The starting design is an 89-residue helical minibinder, modelled against an arylesterase from Sphingomonas. Nothing here is measured in the lab: both the structures and the effects on binding are computed.

Target sequence: MTVATPLILAFGDSLVAGYGLAPTDSFPTQLERRLRSEYPQAQVLNAGVSGNTTADALGRLPRVLSALPARPDLAVVQIGANDVLRGIAPDRTRANLDAMLTEFARCGIPVLLATLEPPAFLRARTSAYLGIHAEVAARHGAAIASFFPAGVLGRADMALFDRVHPNARAIAAVVTHMLPAIEQALRQRSGGAMAA

Starting design: GKEKVKELILKTYKQGEKATATGKKEDIKKLLAIAKEFYDEVVRLNPSFEAVKKEFESIAKDMLAGTDEITPEELIFIVGLDYVHFMNQ

Co-folded model of the target and the binder:
């Protein structure tokens, strides 16, 4: 099986699931469309569940993995925002992320760990969690990239009516922003015939 | 209960749009007053939200003083986060 037919697992919370969006506007669907310009048979599986914390996502991961049609070439993991929102202890967030990436590694699935880089106006909520995603990604040799491009979080014209969840335009900007890191991670995964 | 919180969040969003559009101190003060009502009601229904109310009070003080300013748009994002969290309890 070749890089010509990438299979990506998108795993995470409402930002993956497409809360409040038409299914065709979700992150996995928009990413799939963009990838298909180069990889006509690319698939991006949506394994997002709105409201999930890292604990919730970890708990369902075995079921998600057992239901896969084939081993993904890459898992794009976006999780942790609900831990911050709910005040989950940062050490629990770290441990749960570590356990998730351990399980992906056991299954031979490379990970790109998406981060939320909080704007300064959220520092009171987010400072205790800073660096956790990067630390865990480094420990596992996982790729890392911010989910949102700069200037998107906190803008009303980039959110649904709840002022929190991204609208379709914001998700399009996310896909454009993340695509280089995703393509790089796919190249590293698929380096079969080429020397490292 | 929760019906009053739903009413207050909608009023907060509406006034937040006005304050963003005008930039006037009067509109910002009105926004802060409505957001205060929102946090008072949220804490009344669930006292575990006292910490986020105190954070709001600090933000409101800074916005009125013109120091370390959070914009009205940024404030309604923060209030929206607290609303989503409250409604999921």
């Amino acid at each position: 099986m070749t890089v010509a037919t990438p299979l990506i697992l998108a795993f995470g919370d409402s930002l993956v699931a497409g809360y409040g969006l038409a299914p065709t506007d979700s992150f996995p669907t928009q990413l799939e469309r963009r990838l298909r310009s180069e990889y006509p048979q690319a698939q991006v599986l949506n394994a997002g569940v709105s409201g999930n914390t890292t604990a919730d996502a970890l708990g369902r991961l075995p079921r998600v993995l057992s239901a896969l049609p084939a081993r993904p070439d890459l898992a794009v993991v976006q999780i942790g925002a609900n831990d911050v929102l709910r005040g989950i202890a940062p050490d629990r967030t770290r441990a749960n992320l570590d356990a998730m990436l351990t399980e992906f590694a056991r299954c031979g699935i490379p990970v790109l760990l998406a981060t939320l880089e909080p704007p300064a106006f959220l520092r009171a909520r987010t400072s205790a969690y800073l660096g956790i995603h990067a630390e865990v990604a480094a420990r596992h040799g996982a790729a890392i990239a911010s989910f949102f491009p700069a200037g998107v979080l906190g803008r009303a014209d980039m959110a649904l009516f709840d002022r929190v969840h991204p609208n379709a335009r914001a998700i399009a900007a996310v896909v454009t922003h993340m695509l280089p890191a995703i393509e790089q991670a796919l190249r590293q995964r698929s380096g079969g015939a080429m020397a490292a | 209960g929760k019906e009053k919180v739903k009413e207050l969040i909608l009023k907060t969003y509406k006034q937040g749009e006005k304050a963003t559009a005008t930039g006037k101190k009067e509109d910002i003060k009105k926004l802060l007053a409505i957001a205060k009502e929102f946090y008072d009601e949220v804490v009344r229904l669930n006292p575990s939200f006292e910490a986020v109310k105190k954070e709001f009070e600090s933000i409101a003080k800074d916005m009125l003083a013109g120091t370390d300013e959070i914009t009205p748009e940024e404030l309604i994002f923060i209030v929206g986060l607290d609303y989503v969290h409250f409604m999921n309890q």

The binder leans on the target mainly with helix 4. There, F77 rests among target F121, L122, L153 and G154, while L81 meets target L85 and V164. Charged pairs flank this largely nonpolar patch. Binder E17, on helix 1, forms a salt bridge with target R163, and binder E55 and D82 pair with target R125. This design is the first running best.

## Candidate 1: F77N and L81F

Q: True or false: with F77N and L81F, the binder is predicted to bind less well than the running best.

A: True, and by a wide margin. On helix 4, N77 makes hydrogen bonds to target R163 and the G154 backbone, but gives up L122 and L153. Binder F81 trades target V164 for L122. The new polar bonds probably cannot repay the lost nonpolar contact, though either change could contribute.

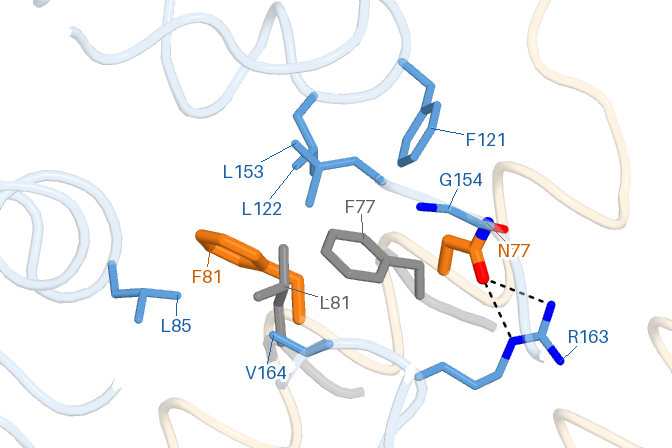
F77N and L81F near target L85, F121, L122 and L153, with old side chains gray, new ones orange and target residues blue. Only one of the repeated predictions is pictured each time, with dashes for its possible hydrogen bonds; a bond that most other predictions lack is treated as absent in the text.

## Candidate 2: E74Q

Q: Is binding impaired by E74Q?

A: No, predicted binding is about the same, so the running best stays. This helix 4 residue lies against target F121 as either glutamate or glutamine, suggesting that the contact needs no charge.

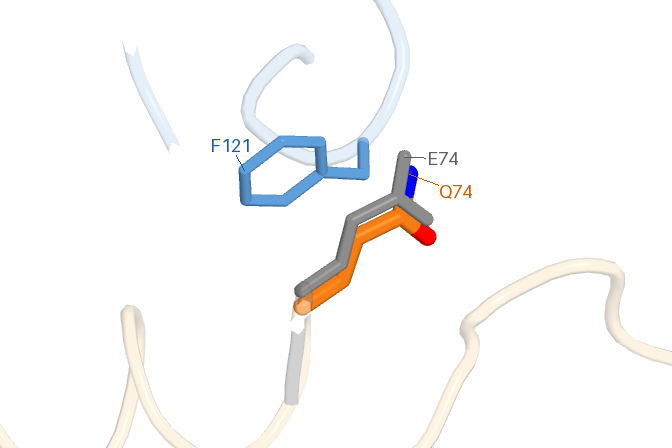
E74Q beside target F121.

## Candidate 3: Y13N, G80S and H85R

Q: If we swap in Y13N, G80S and H85R, does the binder hold on any differently?

A: Not really, the model says, and the changes are not kept. On helix 1, N13 loses tyrosine's hydrogen bond to the target D162 backbone and only grazes R163. On helix 4, S80 brushes the target much as glycine does, while position 85 moves from target R86 to L85.

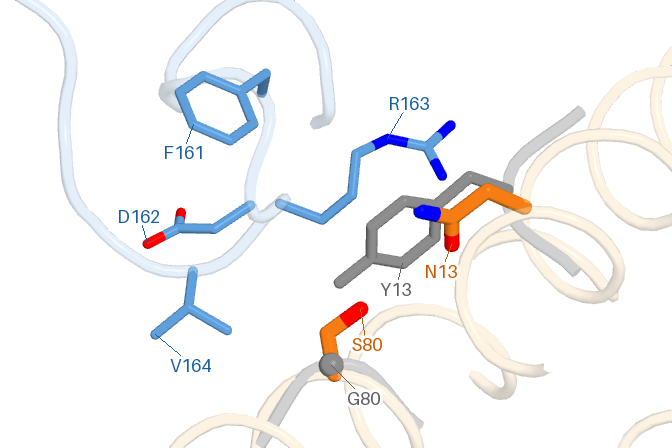
Y13N and G80S near target F161, D162, R163 and V164.

## Candidate 4: F77A

Q: In the computational model, does F77A tighten or loosen the complex?

A: It loosens it greatly. The binder's phenylalanine spans target F121, L122, L153 and G154, whereas alanine reaches only F121. Because this change comes alone, it is good evidence that filling this nonpolar patch matters.

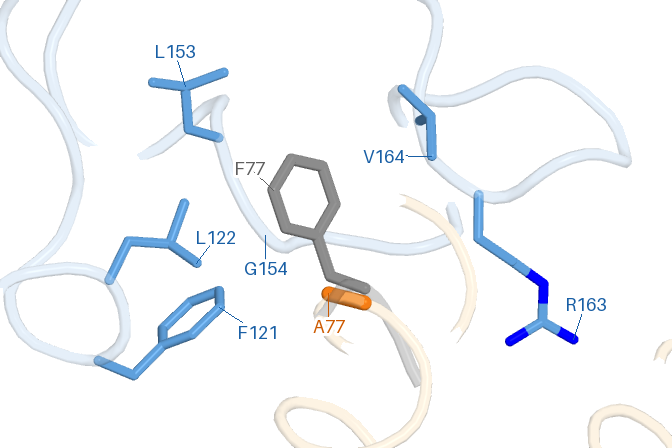
F77A among target F121, L122, L153 and G154.

## Candidate 5: Y13H, E17W and E74H

Q: Would you estimate that Y13H, E17W and E74H improve, impair or maintain binding?

A: They are predicted to impair it. Binder H13 loses the hydrogen bond to target D162, and W17 loses the salt bridge to R163 without finding a lasting replacement. Binder H74 still meets target F121. Candidate 3 tolerates losing that hydrogen bond, so the salt bridge is the likelier cause.

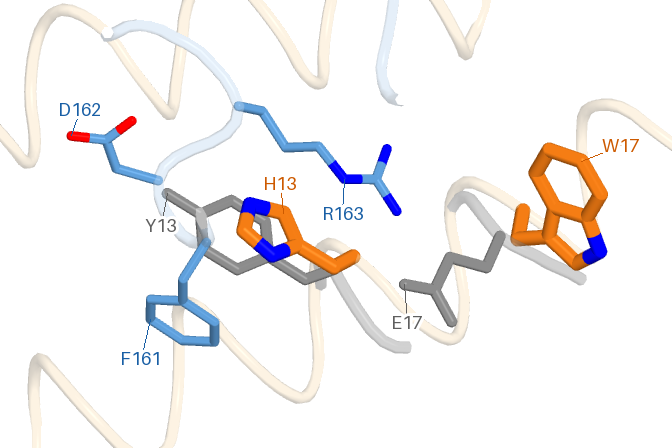
Y13H and E17W near target F161, D162 and R163.

## Candidate 6: E17W and D82L

Q: True or false: E17W and D82L leave predicted binding weaker than in the running best.

A: True. The salt bridges to target R163 and R125 both go, as W17 leans on R163 and helix 4's L82 meets target L85. The binder shifts, gaining contacts with target R86 while its F77 leaves L153 and G154. The charged pairs may help hold the binder in position.

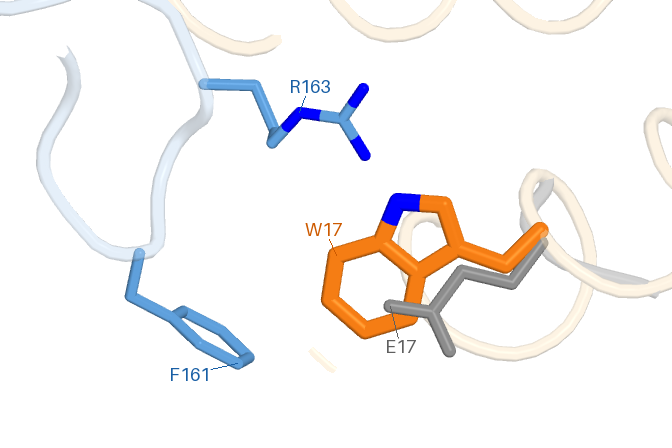
E17W near target F161 and R163, with the old binder laid onto the new pose.

## Candidate 7: G80E

Q: Does G80E impair binding?

A: Yes, severely, according to the prediction. The glycine on helix 4 skims target D162 and V164. With glutamate, the binder cannot be placed reliably, so there are no new contacts to read. Small, neutral serine is tolerated in candidate 3, which points to crowding or repulsion from D162.

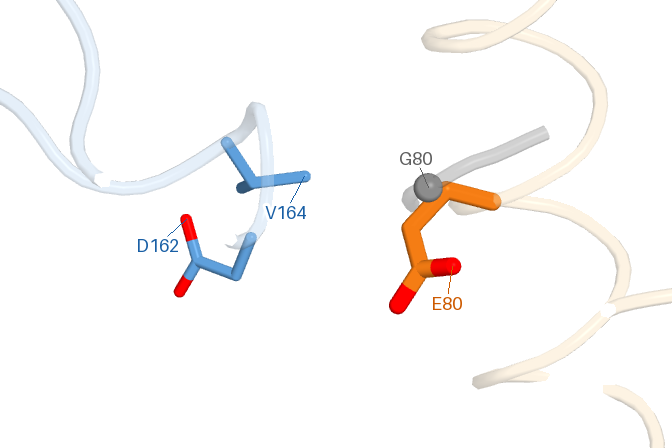
G80E beside target D162 and V164.

## Candidate 8: E73S and E74F

Q: With E73S and E74F swapped in, does the binder's hold change?

A: Yes, its modelled hold is far weaker. On helix 4, S73 loses the hydrogen bond to the target A156 backbone. Binder F74 spreads over target P119, F121 and G154, while binder F77 loses F121 and L122. The new ring may displace its neighbour, but the two changes are not tested separately.

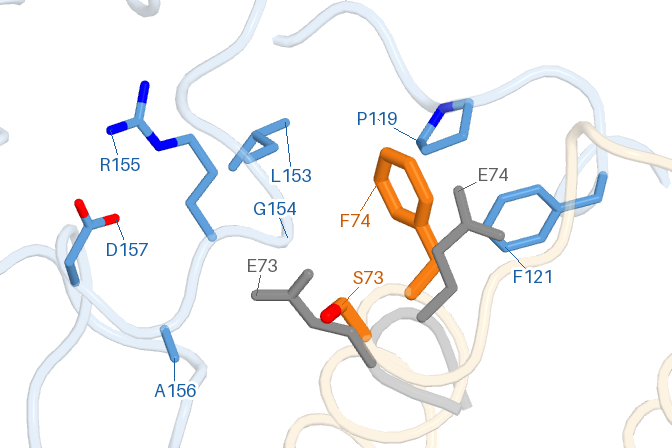
E73S and E74F near target P119, F121, G154 and A156.

## Candidate 9: E17F, E55R and E73R

Q: Do E17F, E55R and E73R tighten or loosen the modelled complex?

A: They loosen it sharply. Binder F17 touches target R163 but cannot form a salt bridge, and R73 drops the hydrogen bond to target A156. On helix 3, R55 puts a positive charge beside target R125, replacing attraction with likely repulsion. Any of these could contribute.

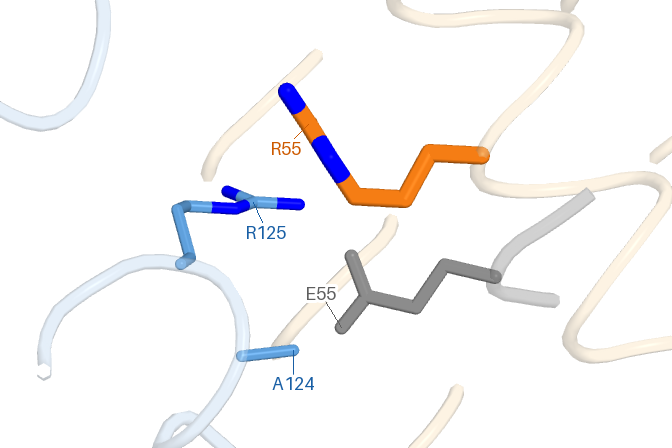
E55R beside target A124 and R125.

## Candidate 10: I70S

Q: Is I70S expected to improve, impair or maintain binding?

A: It is expected to impair it. From a binder loop, isoleucine covers part of target F121, which serine scarcely reaches. The shorter side chain probably leaves that ring more exposed.

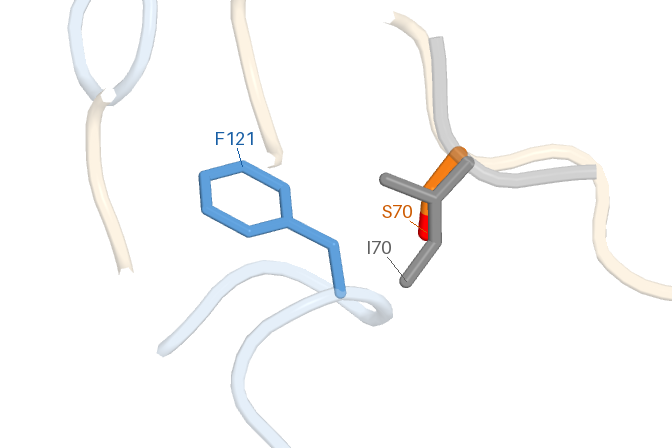
I70S beside target F121.

## Candidate 11: I70H

Q: True or false: with I70H, predicted binding falls below that of the running best.

A: False; it is about level, and the starting design remains the running best. Histidine exchanges isoleucine's nonpolar contact for a hydrogen bond to the target F121 backbone. Set beside serine, this suggests that the loop needs to engage F121 but can do so in either way.

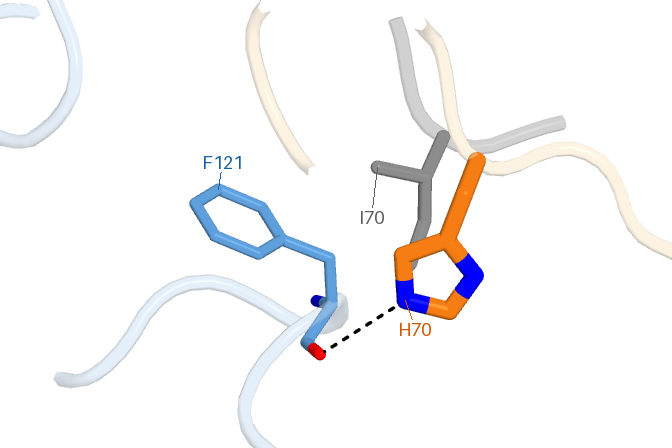
I70H beside target F121.

## Candidate 12: N88Q

Q: Is binding impaired by N88Q?

A: Not at all; predicted binding improves. On helix 4, asparagine has no lasting contact with the target, while glutamine forms a hydrogen bond to target R86. One extra methylene apparently brings the same amide group within reach. This candidate becomes the running best.

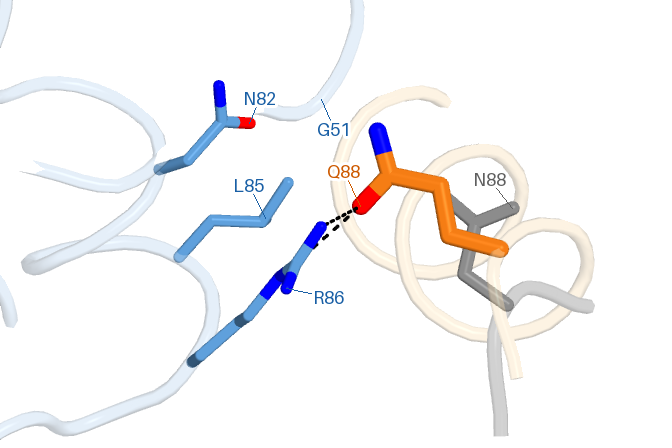
N88Q near target N82, L85 and R86.

## Candidate 13: Y13A and E17D

Q: If we add Y13A and E17D, does the binder hold on any differently?

A: Yes, it is predicted to hold on better. Binder A13 gives up target D162 but still touches R163, and D17 keeps the salt bridge. Elsewhere, binder K6 gains target F161, and binder F77 gains V164. The shorter side chains may together let helix 1 settle closer. Both are carried forward with N88Q.

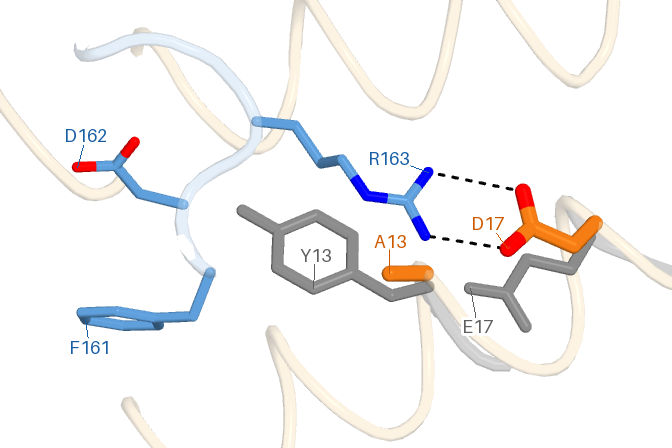
Y13A and E17D near target F161, D162 and R163.

## Candidate 14: I9L, V52Q and E73K

Q: In the model, do I9L, V52Q and E73K tighten or loosen the complex?

A: They tighten it. On helix 1, L9 keeps target F161 and adds D162. Binder positions 52 and 73, previously without stable contacts, now lightly brush target R125 and G154, respectively. A salt bridge also appears between binder E69 and target R123. No single change can take the credit, and all three join the running best.

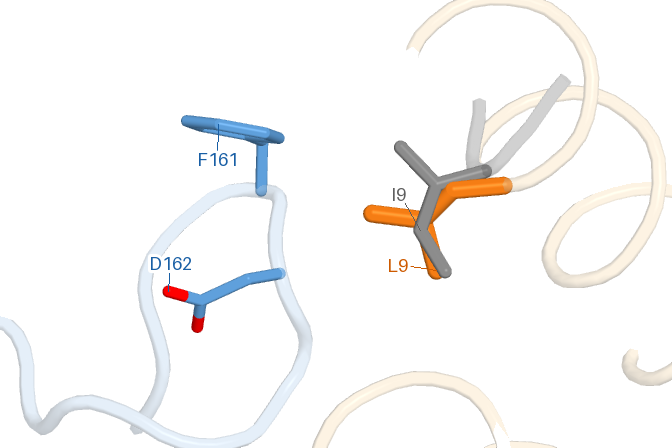
I9L beside target F161 and D162.

## Candidate 15: I28E

Q: What is your estimate: does I28E improve, impair or maintain binding?

A: It is predicted to maintain it. Neither side chain at this helix 2 position engages the target, which probably explains the similar result. The change is not kept.

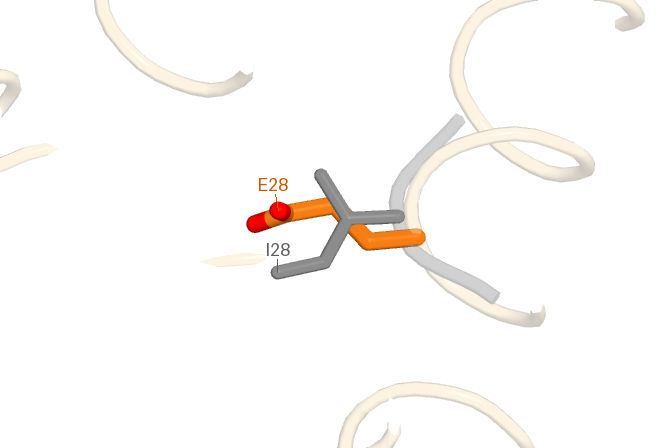
I28E, with no target residue close enough to be drawn.

## Candidate 16: I76Y and V84M

Q: True or false: with I76Y and V84M, the binder is expected to bind less well than the running best.

A: True, far less well. On helix 4, Y76 adds a hydrogen bond to target R163, and M84 trades target D162 for L85. Meanwhile, binder L81 loses target L85, and binder Y83 loses D162. The larger side chains may disturb their neighbours' fit, although which one matters more is unclear.

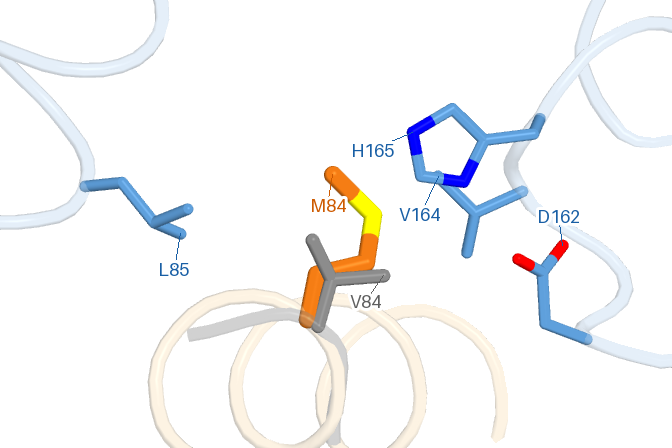
V84M among target L85, D162, V164 and H165.

## What this target wants

Candidate 14 is the overall best. It carries I9L, Y13A, E17D, V52Q, E73K and N88Q, has a confidently modelled interface, and is predicted to bind far better than the start.

Final design: GKEKVKELLLKTAKQGDKATATGKKEDIKKLLAIAKEFYDEVVRLNPSFEAQKKEFESIAKDMLAGTDEITPKELIFIVGLDYVHFMQQ

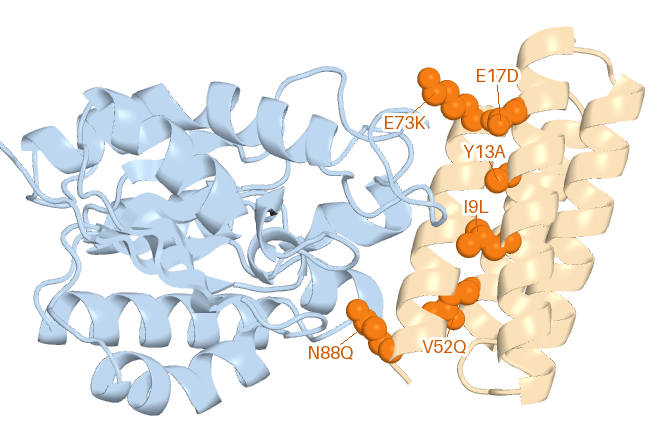
The whole final complex, with the target pale blue, the binder pale orange and side chains that differ from the start as orange spheres.

The predictions favor a nonpolar core on binder helix 4. The clearest case is the aromatic F77, set against target F121, L122 and L153. Binder I76, I78, L81 and V84 extend that surface, and position 70 does better with a side chain long enough to engage target F121.

Around the core, they favor acidic partners for the target's arginines: binder D17 for R163, E55 and D82 for R125, and E69 for R123, though none is tested alone. Glutamine at binder position 88 supplies hydrogen bonds to target N82 and R86. On helix 1, the compact pairing of A13 and D17 is favored, with K6, L9 and L10 lying against target F161.

The predictions disfavor shrinking binder F77 or I70 and placing glutamate at position 80. Evidence from combined changes also argues against removing the acids that face target arginines, or adding bulk at binder positions 74, 76 and 84, where new contacts can come at the expense of existing ones.